Mutating a minibinder against a bacterial CheW-like domain-containing protein

The target is a bacterial CheW-like domain-containing protein: MVEDKLVIGLNGLKLAINTAEVAGIVSVTHPTYLPHQSGFVSGVISLRGEPVTVVDVRKAFNLQTVSGARHIVVVVTDSKRTLGLDTGEAETSFLWTEELKQCVIKNDGGRFTNGTITLDAADYIIVNWHAMFDEAARLLKTEETHG

The starting binder is: MDFEEMLKEAVKKVPGIDQEESLKLPEKNKEGFARALLLGALLGDIDEAIDIVFKNASEEIKKLFKKVARMFRKIFLAQ

Predicted starting complex, target first:
Amino acid sequence: MVEDKLVIGLNGLKLAINTAEVAGIVSVTHPTYLPHQSGFVSGVISLRGEPVTVVDVRKAFNLQTVSGARHIVVVVTDSKRTLGLDTGEAETSFLWTEELKQCVIKNDGGRFTNGTITLDAADYIIVNWHAMFDEAARLLKTEETHG
Amino acid sequence: MDFEEMLKEAVKKVPGIDQEESLKLPEKNKEGFARALLLGALLGDIDEAIDIVFKNASEEIKKLFKKVARMFRKIFLAQ
Repeated sequence: MVEDKLVIGLNGLKLAINTAEVAGIVSVTHPTYLPHQSGFVSGVISLRGEPVTVVDVRKAFNLQTVSGARHIVVVVTDSKRTLGLDTGEAETSFLWTEELKQCVIKNDGGRFTNGTITLDAADYIIVNWHAMFDEAARLLKTEETHG
Repeated sequence: MDFEEMLKEAVKKVPGIDQEESLKLPEKNKEGFARALLLGALLGDIDEAIDIVFKNASEEIKKLFKKVARMFRKIFLAQ
């Protein structure tokens, strides 16, 4: 059974995240940018009184990052881990289980991918945000301080 | 406020910091401090993040940075 998906439309890609893992969707002008370069880690936001580290999904998928006035941050969680996914000025929509009954799912993998859904001649990348979380933690634990 | 302004405010608000050199240490280490804040949010434990990022610092410096980081979090979340 295919779970309901939040769909994130980026130029050239459609991404899918299980709605059950979405803790919130926040519109910000910018995450608080910190003076630290760590791959795709971009900053921190606040959600319901908790700080949430944010990664840039566009950088994660090697997309061109266009400067915009607003960022849509999709906050994902599994009750143990929480991560903010900065999608830039992406559009959001939904695919419900009823709509997904006739989809084709391939278990193909990229670095941050848990497979691909094909439905009505459109492809949707299932985001592996756990892999993004693990990579962000790895980068932050192993980088040296410059001061 | 931006990051540097919040860090400066956090240092001012930590009780018991009364030495001029101690007041300047977080700003002198702002990149490492930023890394610790990012890691702390991922781990759900800012004290652990300070221990990891500043593993080579003295226990006194780590204790200071943990106090500053907790105050920074309060300021950040009050925005």

Every structure and outcome here is a prediction, and none comes from a binding experiment.

What does E31T+A34F+F76M do to the starting binder? Predicted binding is reduced. The binder's Phe76 lies against target Val44, Ile45, Ser46 and Pro51, whereas methionine only grazes that patch. Threonine loses Glu31's hydrogen bond to target His36, and Phe34 touches target Pro35 just as alanine does. Either loss could matter, and the starting design stays.

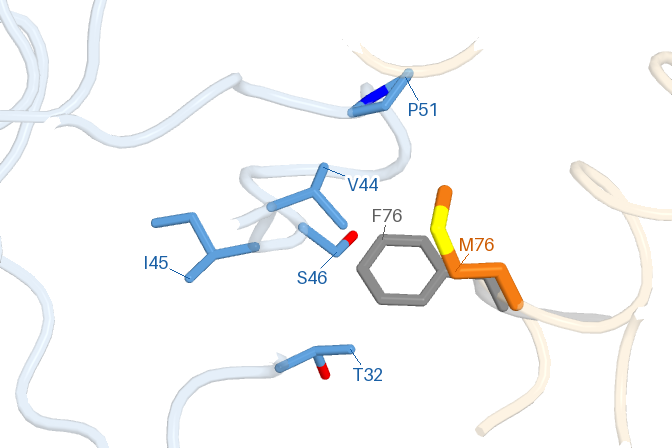
F76M, with the old side chain gray, the new one orange, and target Val44, Ile45, Ser46 and Pro51 blue. These views use one predicted model apiece and draw its polar contacts as dashes; the text counts only contacts that most of the models share.

How does L38N fare? It underperforms in silico. Asparagine keeps the backbone hydrogen bond to target Thr53 but gives up leucine's packing against target Leu34 and Thr53, and the binder shifts. A polar amide probably suits this largely nonpolar site poorly.

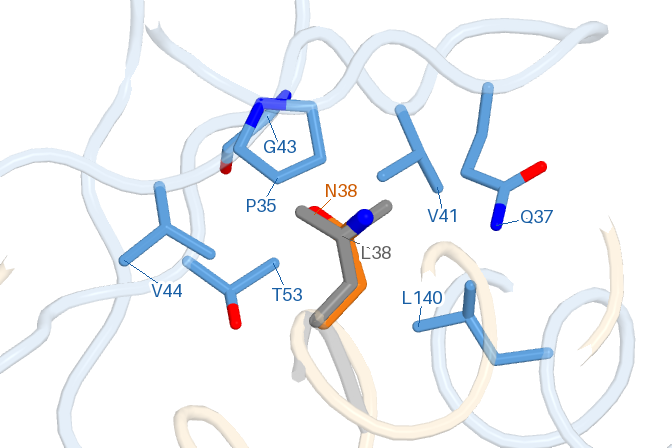
L38N beside target Val41, Gly43, Thr53 and Leu140.

Where does R35Y+L42M+F76H rank? Far lower. Tyrosine loses Arg35's hydrogen bonds to the target backbone at Leu140 and Glu143, and His76 finds no lasting contact. Met42 keeps leucine's packing partners and also reaches target Thr82 and Leu83, so the other two mutations are likelier causes, though neither is tested alone.

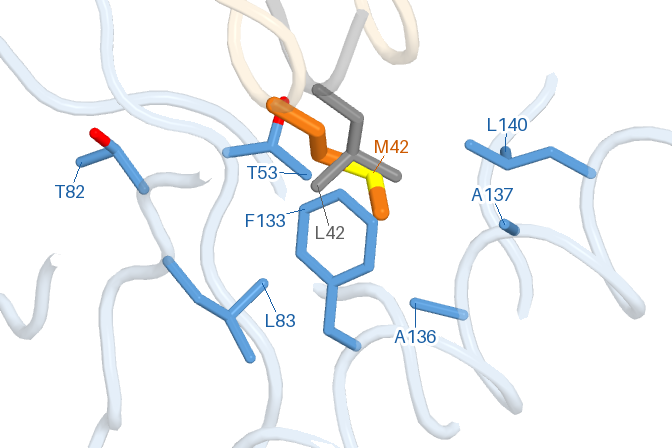
L42M among target Thr53, Thr82, Leu83 and Phe133.

What follows from A34L+L43S+R73F? The design comes out behind in the prediction. Phenylalanine cannot form Arg73's salt bridge with target Glu50, a plausible cost. Binder position 34 trades target Pro35 for target Leu34, while neither leucine nor serine at binder position 43 engages the target consistently.

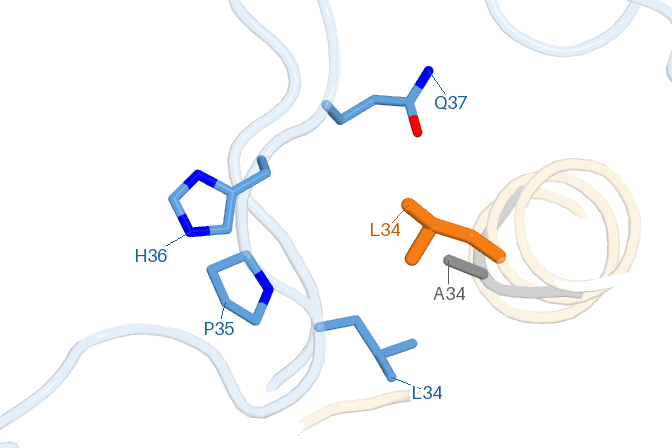
A34L near target Leu34, Pro35 and His36.

What about L43E? Predicted binding is improved. Where leucine has no regular partner, glutamate forms a salt bridge with target Lys141, and the neighboring binder Leu42 gains a backbone hydrogen bond to target Thr53. The pairing of opposite charges probably explains the gain, and this becomes the best design so far.

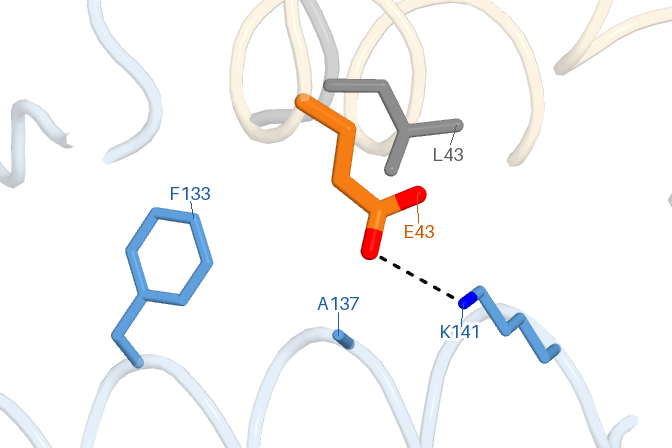
L43E with target Phe133, Ala137 and Lys141.

How does adding E31I+L42V+R73K turn out? It gives a far poorer predicted binder. Lys73 preserves the salt bridge with target Glu50, and Ile31 still touches target His36. The shorter Val42, however, loses target Ala136 and the backbone hydrogen bond to target Thr53, which suggests, without proving, that leucine's reach matters.

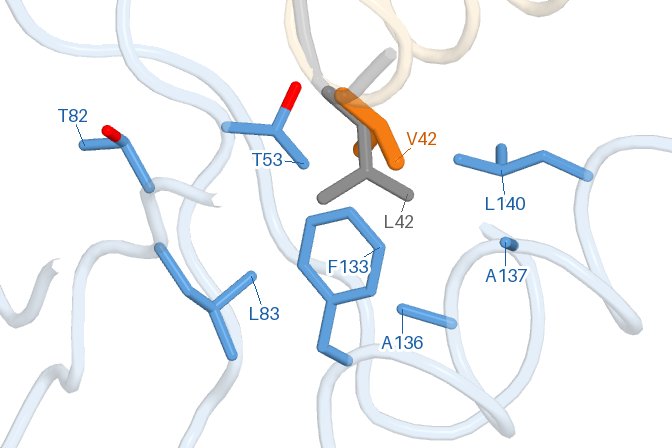
L42V facing target Thr53, Phe133, Ala136 and Ala137.

What is the effect of K28H+L39W+F76Y? Predicted binding is greatly reduced. Tyr76 adds only a hydroxyl, yet it loses phenylalanine's hold on the target patch around Val44 and Pro51, perhaps because that polar group is hard to accommodate. Trp39 retains target Leu140 and Lys141, and binder position 28 gives up only a faint contact.

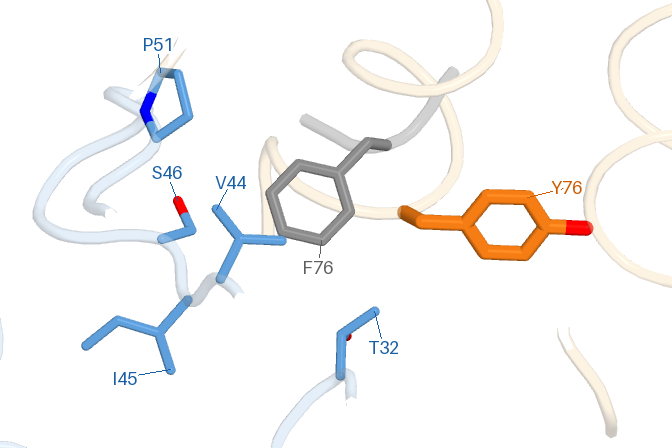
F76Y with target Thr32, Val44, Ile45, Ser46 and Pro51.

Where does M1Q+E43L+V53P place the design? It ranks lower. Restoring binder Leu43 removes the salt bridge with target Lys141, and Leu42's hydrogen bond to target Thr53 goes too. The new proline loses a light touch on target Leu140 and may also strain the binder's third helix. Binder position 1 stays out of the interface.

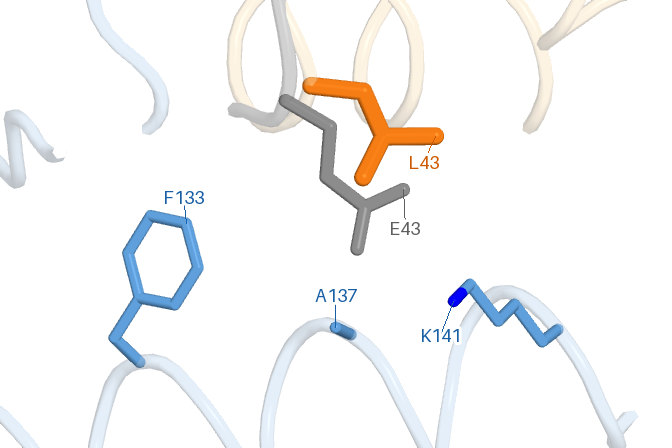
E43L near target Ala137 and Lys141.

How does A34G+I52Y compare? It outperforms the best design so far in silico, and both mutations are carried forward. Tyr52 keeps isoleucine's contact with target Lys141 and adds a hydrogen bond to its backbone. Gly34 touches the target less than alanine, but binder Arg35 gains a backbone hydrogen bond with target Pro35, and binder Leu37 and Phe72 now meet target Leu34. Removing a methyl group may let the helix settle closer.

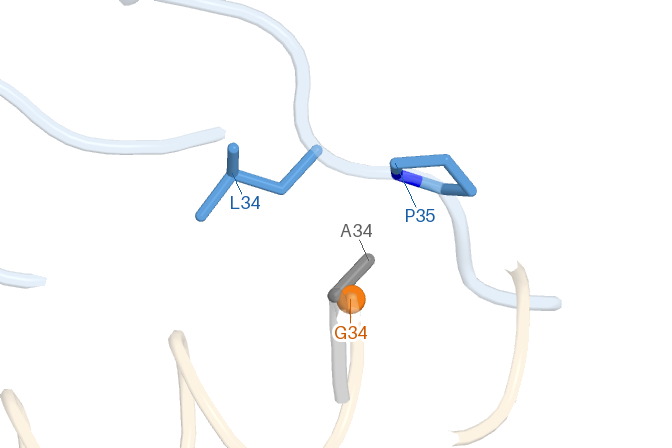
A34G beside target Leu34 and Pro35.

What happens with L38P? The design falls far behind in the prediction and cannot be placed reliably on the target. Binder Leu38 nestles among target Leu34, His36, Val41, Gly43 and Leu140. Proline, lacking a backbone amide hydrogen, probably distorts the helix that carries much of the interface.

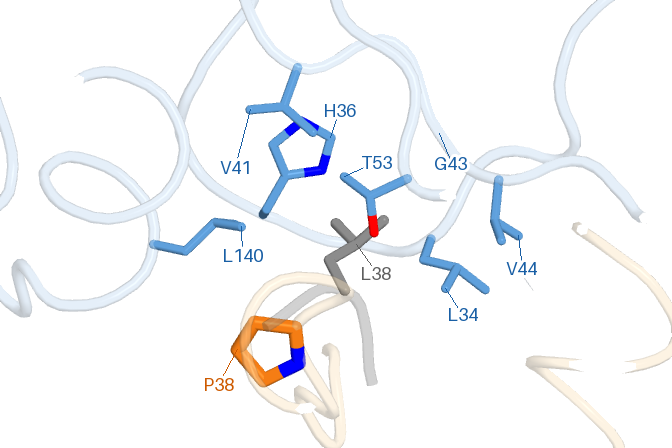
L38P laid onto the earlier design's pose, with target Leu34, Val41, Thr53 and Leu140.

What does the reversal Y52I do? Predicted binding is essentially unchanged, and Tyr52 is retained. Isoleucine still rests against target Lys141 without the hydrogen bond. That bond therefore seems to add little, pointing to A34G as the main source of the pair's earlier gain.

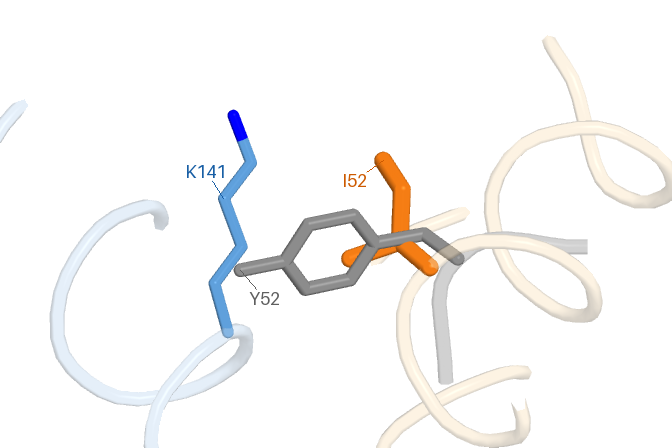
Y52I next to target Lys141.

How does L38M perform? It makes a poorer predicted binder. Methionine keeps most of leucine's partners but misses target Val41, and the contacts with target Leu34 and Pro35 that arrived with Gly34 disappear. The site appears to select for leucine's branched shape as well as its nonpolar character.

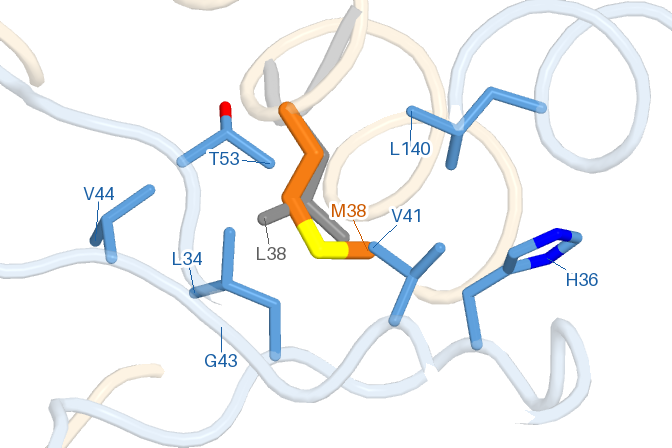
L38M among target Leu34, His36, Val41 and Leu140.

What comes of E31Q+L42I? The pair underperforms in silico. Gln31 lacks the hydrogen bond that Glu31 now makes to target Gln37. Ile42, like valine before it, loses target Ala136 and the backbone bond to target Thr53. Branching next to the backbone may fit badly here, although this round cannot separate the two mutations.

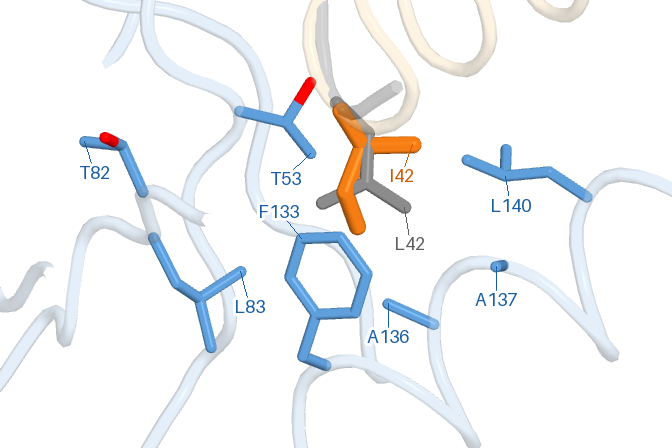
L42I with target Thr53, Phe133, Ala136 and Ala137.

Where does P26L+K30A+E31M rank? Higher, and all three mutations are kept. Met31 exchanges glutamate's hydrogen bond for broader packing along target Pro35, His36 and Gln37, a loop its flexible side chain may follow well. Binder position 26 remains out of contact and position 30 still only brushes target Pro35. Leucine and alanine could nonetheless steady the helix, so the credit cannot be assigned.

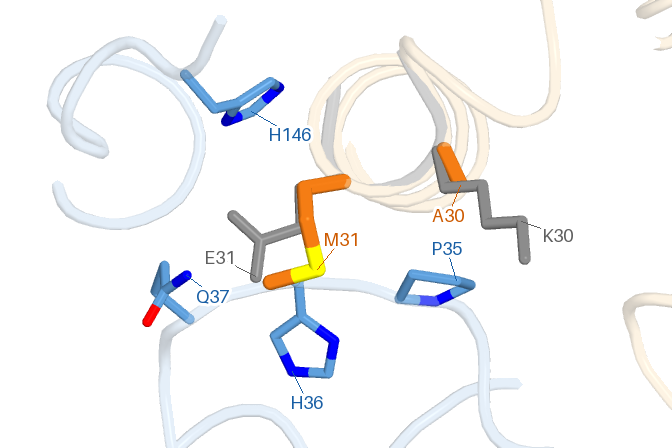
E31M and K30A near target Pro35, His36 and Gln37.

What does M31T change? Predicted binding is reduced. Threonine only skims target Pro35 and Glu144 and no longer reaches target His36 or Gln37, while binder Arg35 and Phe76 also shed some packing. A short side chain seems unable to cover this loop.

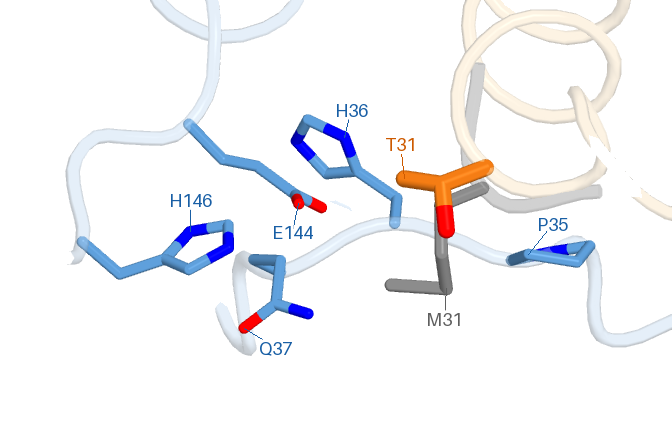
M31T beside target Pro35, His36, Gln37 and Glu144.

How does M31E+L42N fare? It ranks far lower. Glu31 regains its hydrogen bond to target Gln37 but loses target Pro35 and His36. Asn42 keeps the backbone bond to target Thr53 yet loses target Ala136 and Ala137, and binder Glu43's salt bridge breaks. Placing a polar amide in a nonpolar site plausibly compounds the loss of methionine.

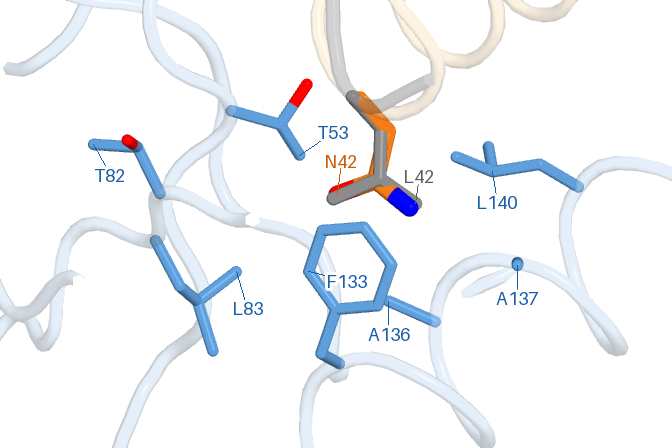
L42N facing target Thr53, Phe133, Ala136 and Ala137.

The best design overall carries P26L+K30A+E31M+A34G+L43E+I52Y, comes out far ahead of the start in the prediction, and has a confidently modelled interface: MDFEEMLKEAVKKVPGIDQEESLKLLEKNAMGFGRALLLGALEGDIDEAIDYVFKNASEEIKKLFKKVARMFRKIFLAQ

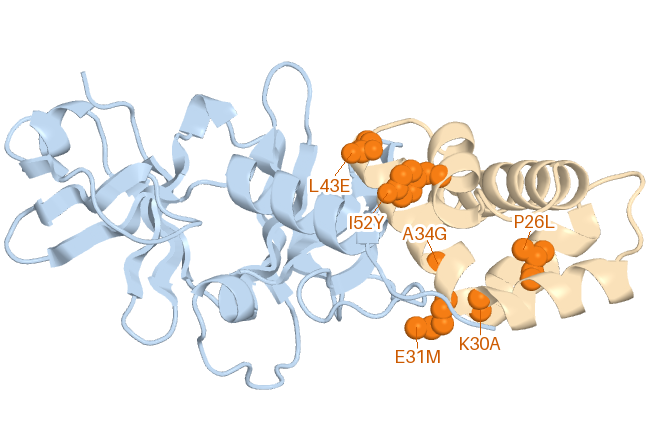
The final complex, with the target pale blue, the binder pale orange and the mutated side chains as orange spheres.

The predictions favor a binder helix with leucines at 38 and 42, the first against target Val41, Gly43 and Leu140, the second against target Phe133, Ala136 and Ala137, and both making backbone hydrogen bonds to target Thr53. Along the target loop from Leu34 to Gln37, they favor glycine at binder position 34 and a long, nonpolar methionine at 31. Binder Phe76 covers the target patch around Val44 and Pro51, binder Arg35 bonds to the target backbone, and binder Glu43 and Arg73 complement the charges of target Lys141 and Glu50. Binder position 52 accepts tyrosine or isoleucine.

In the binder, the predictions disfavor asparagine, methionine and especially proline at 38, and threonine at 31. With less certainty, since these mutations come only in combinations, they also argue against valine, isoleucine or asparagine at 42, against replacing Arg35 or Phe76, and against removing the positive charge at 73.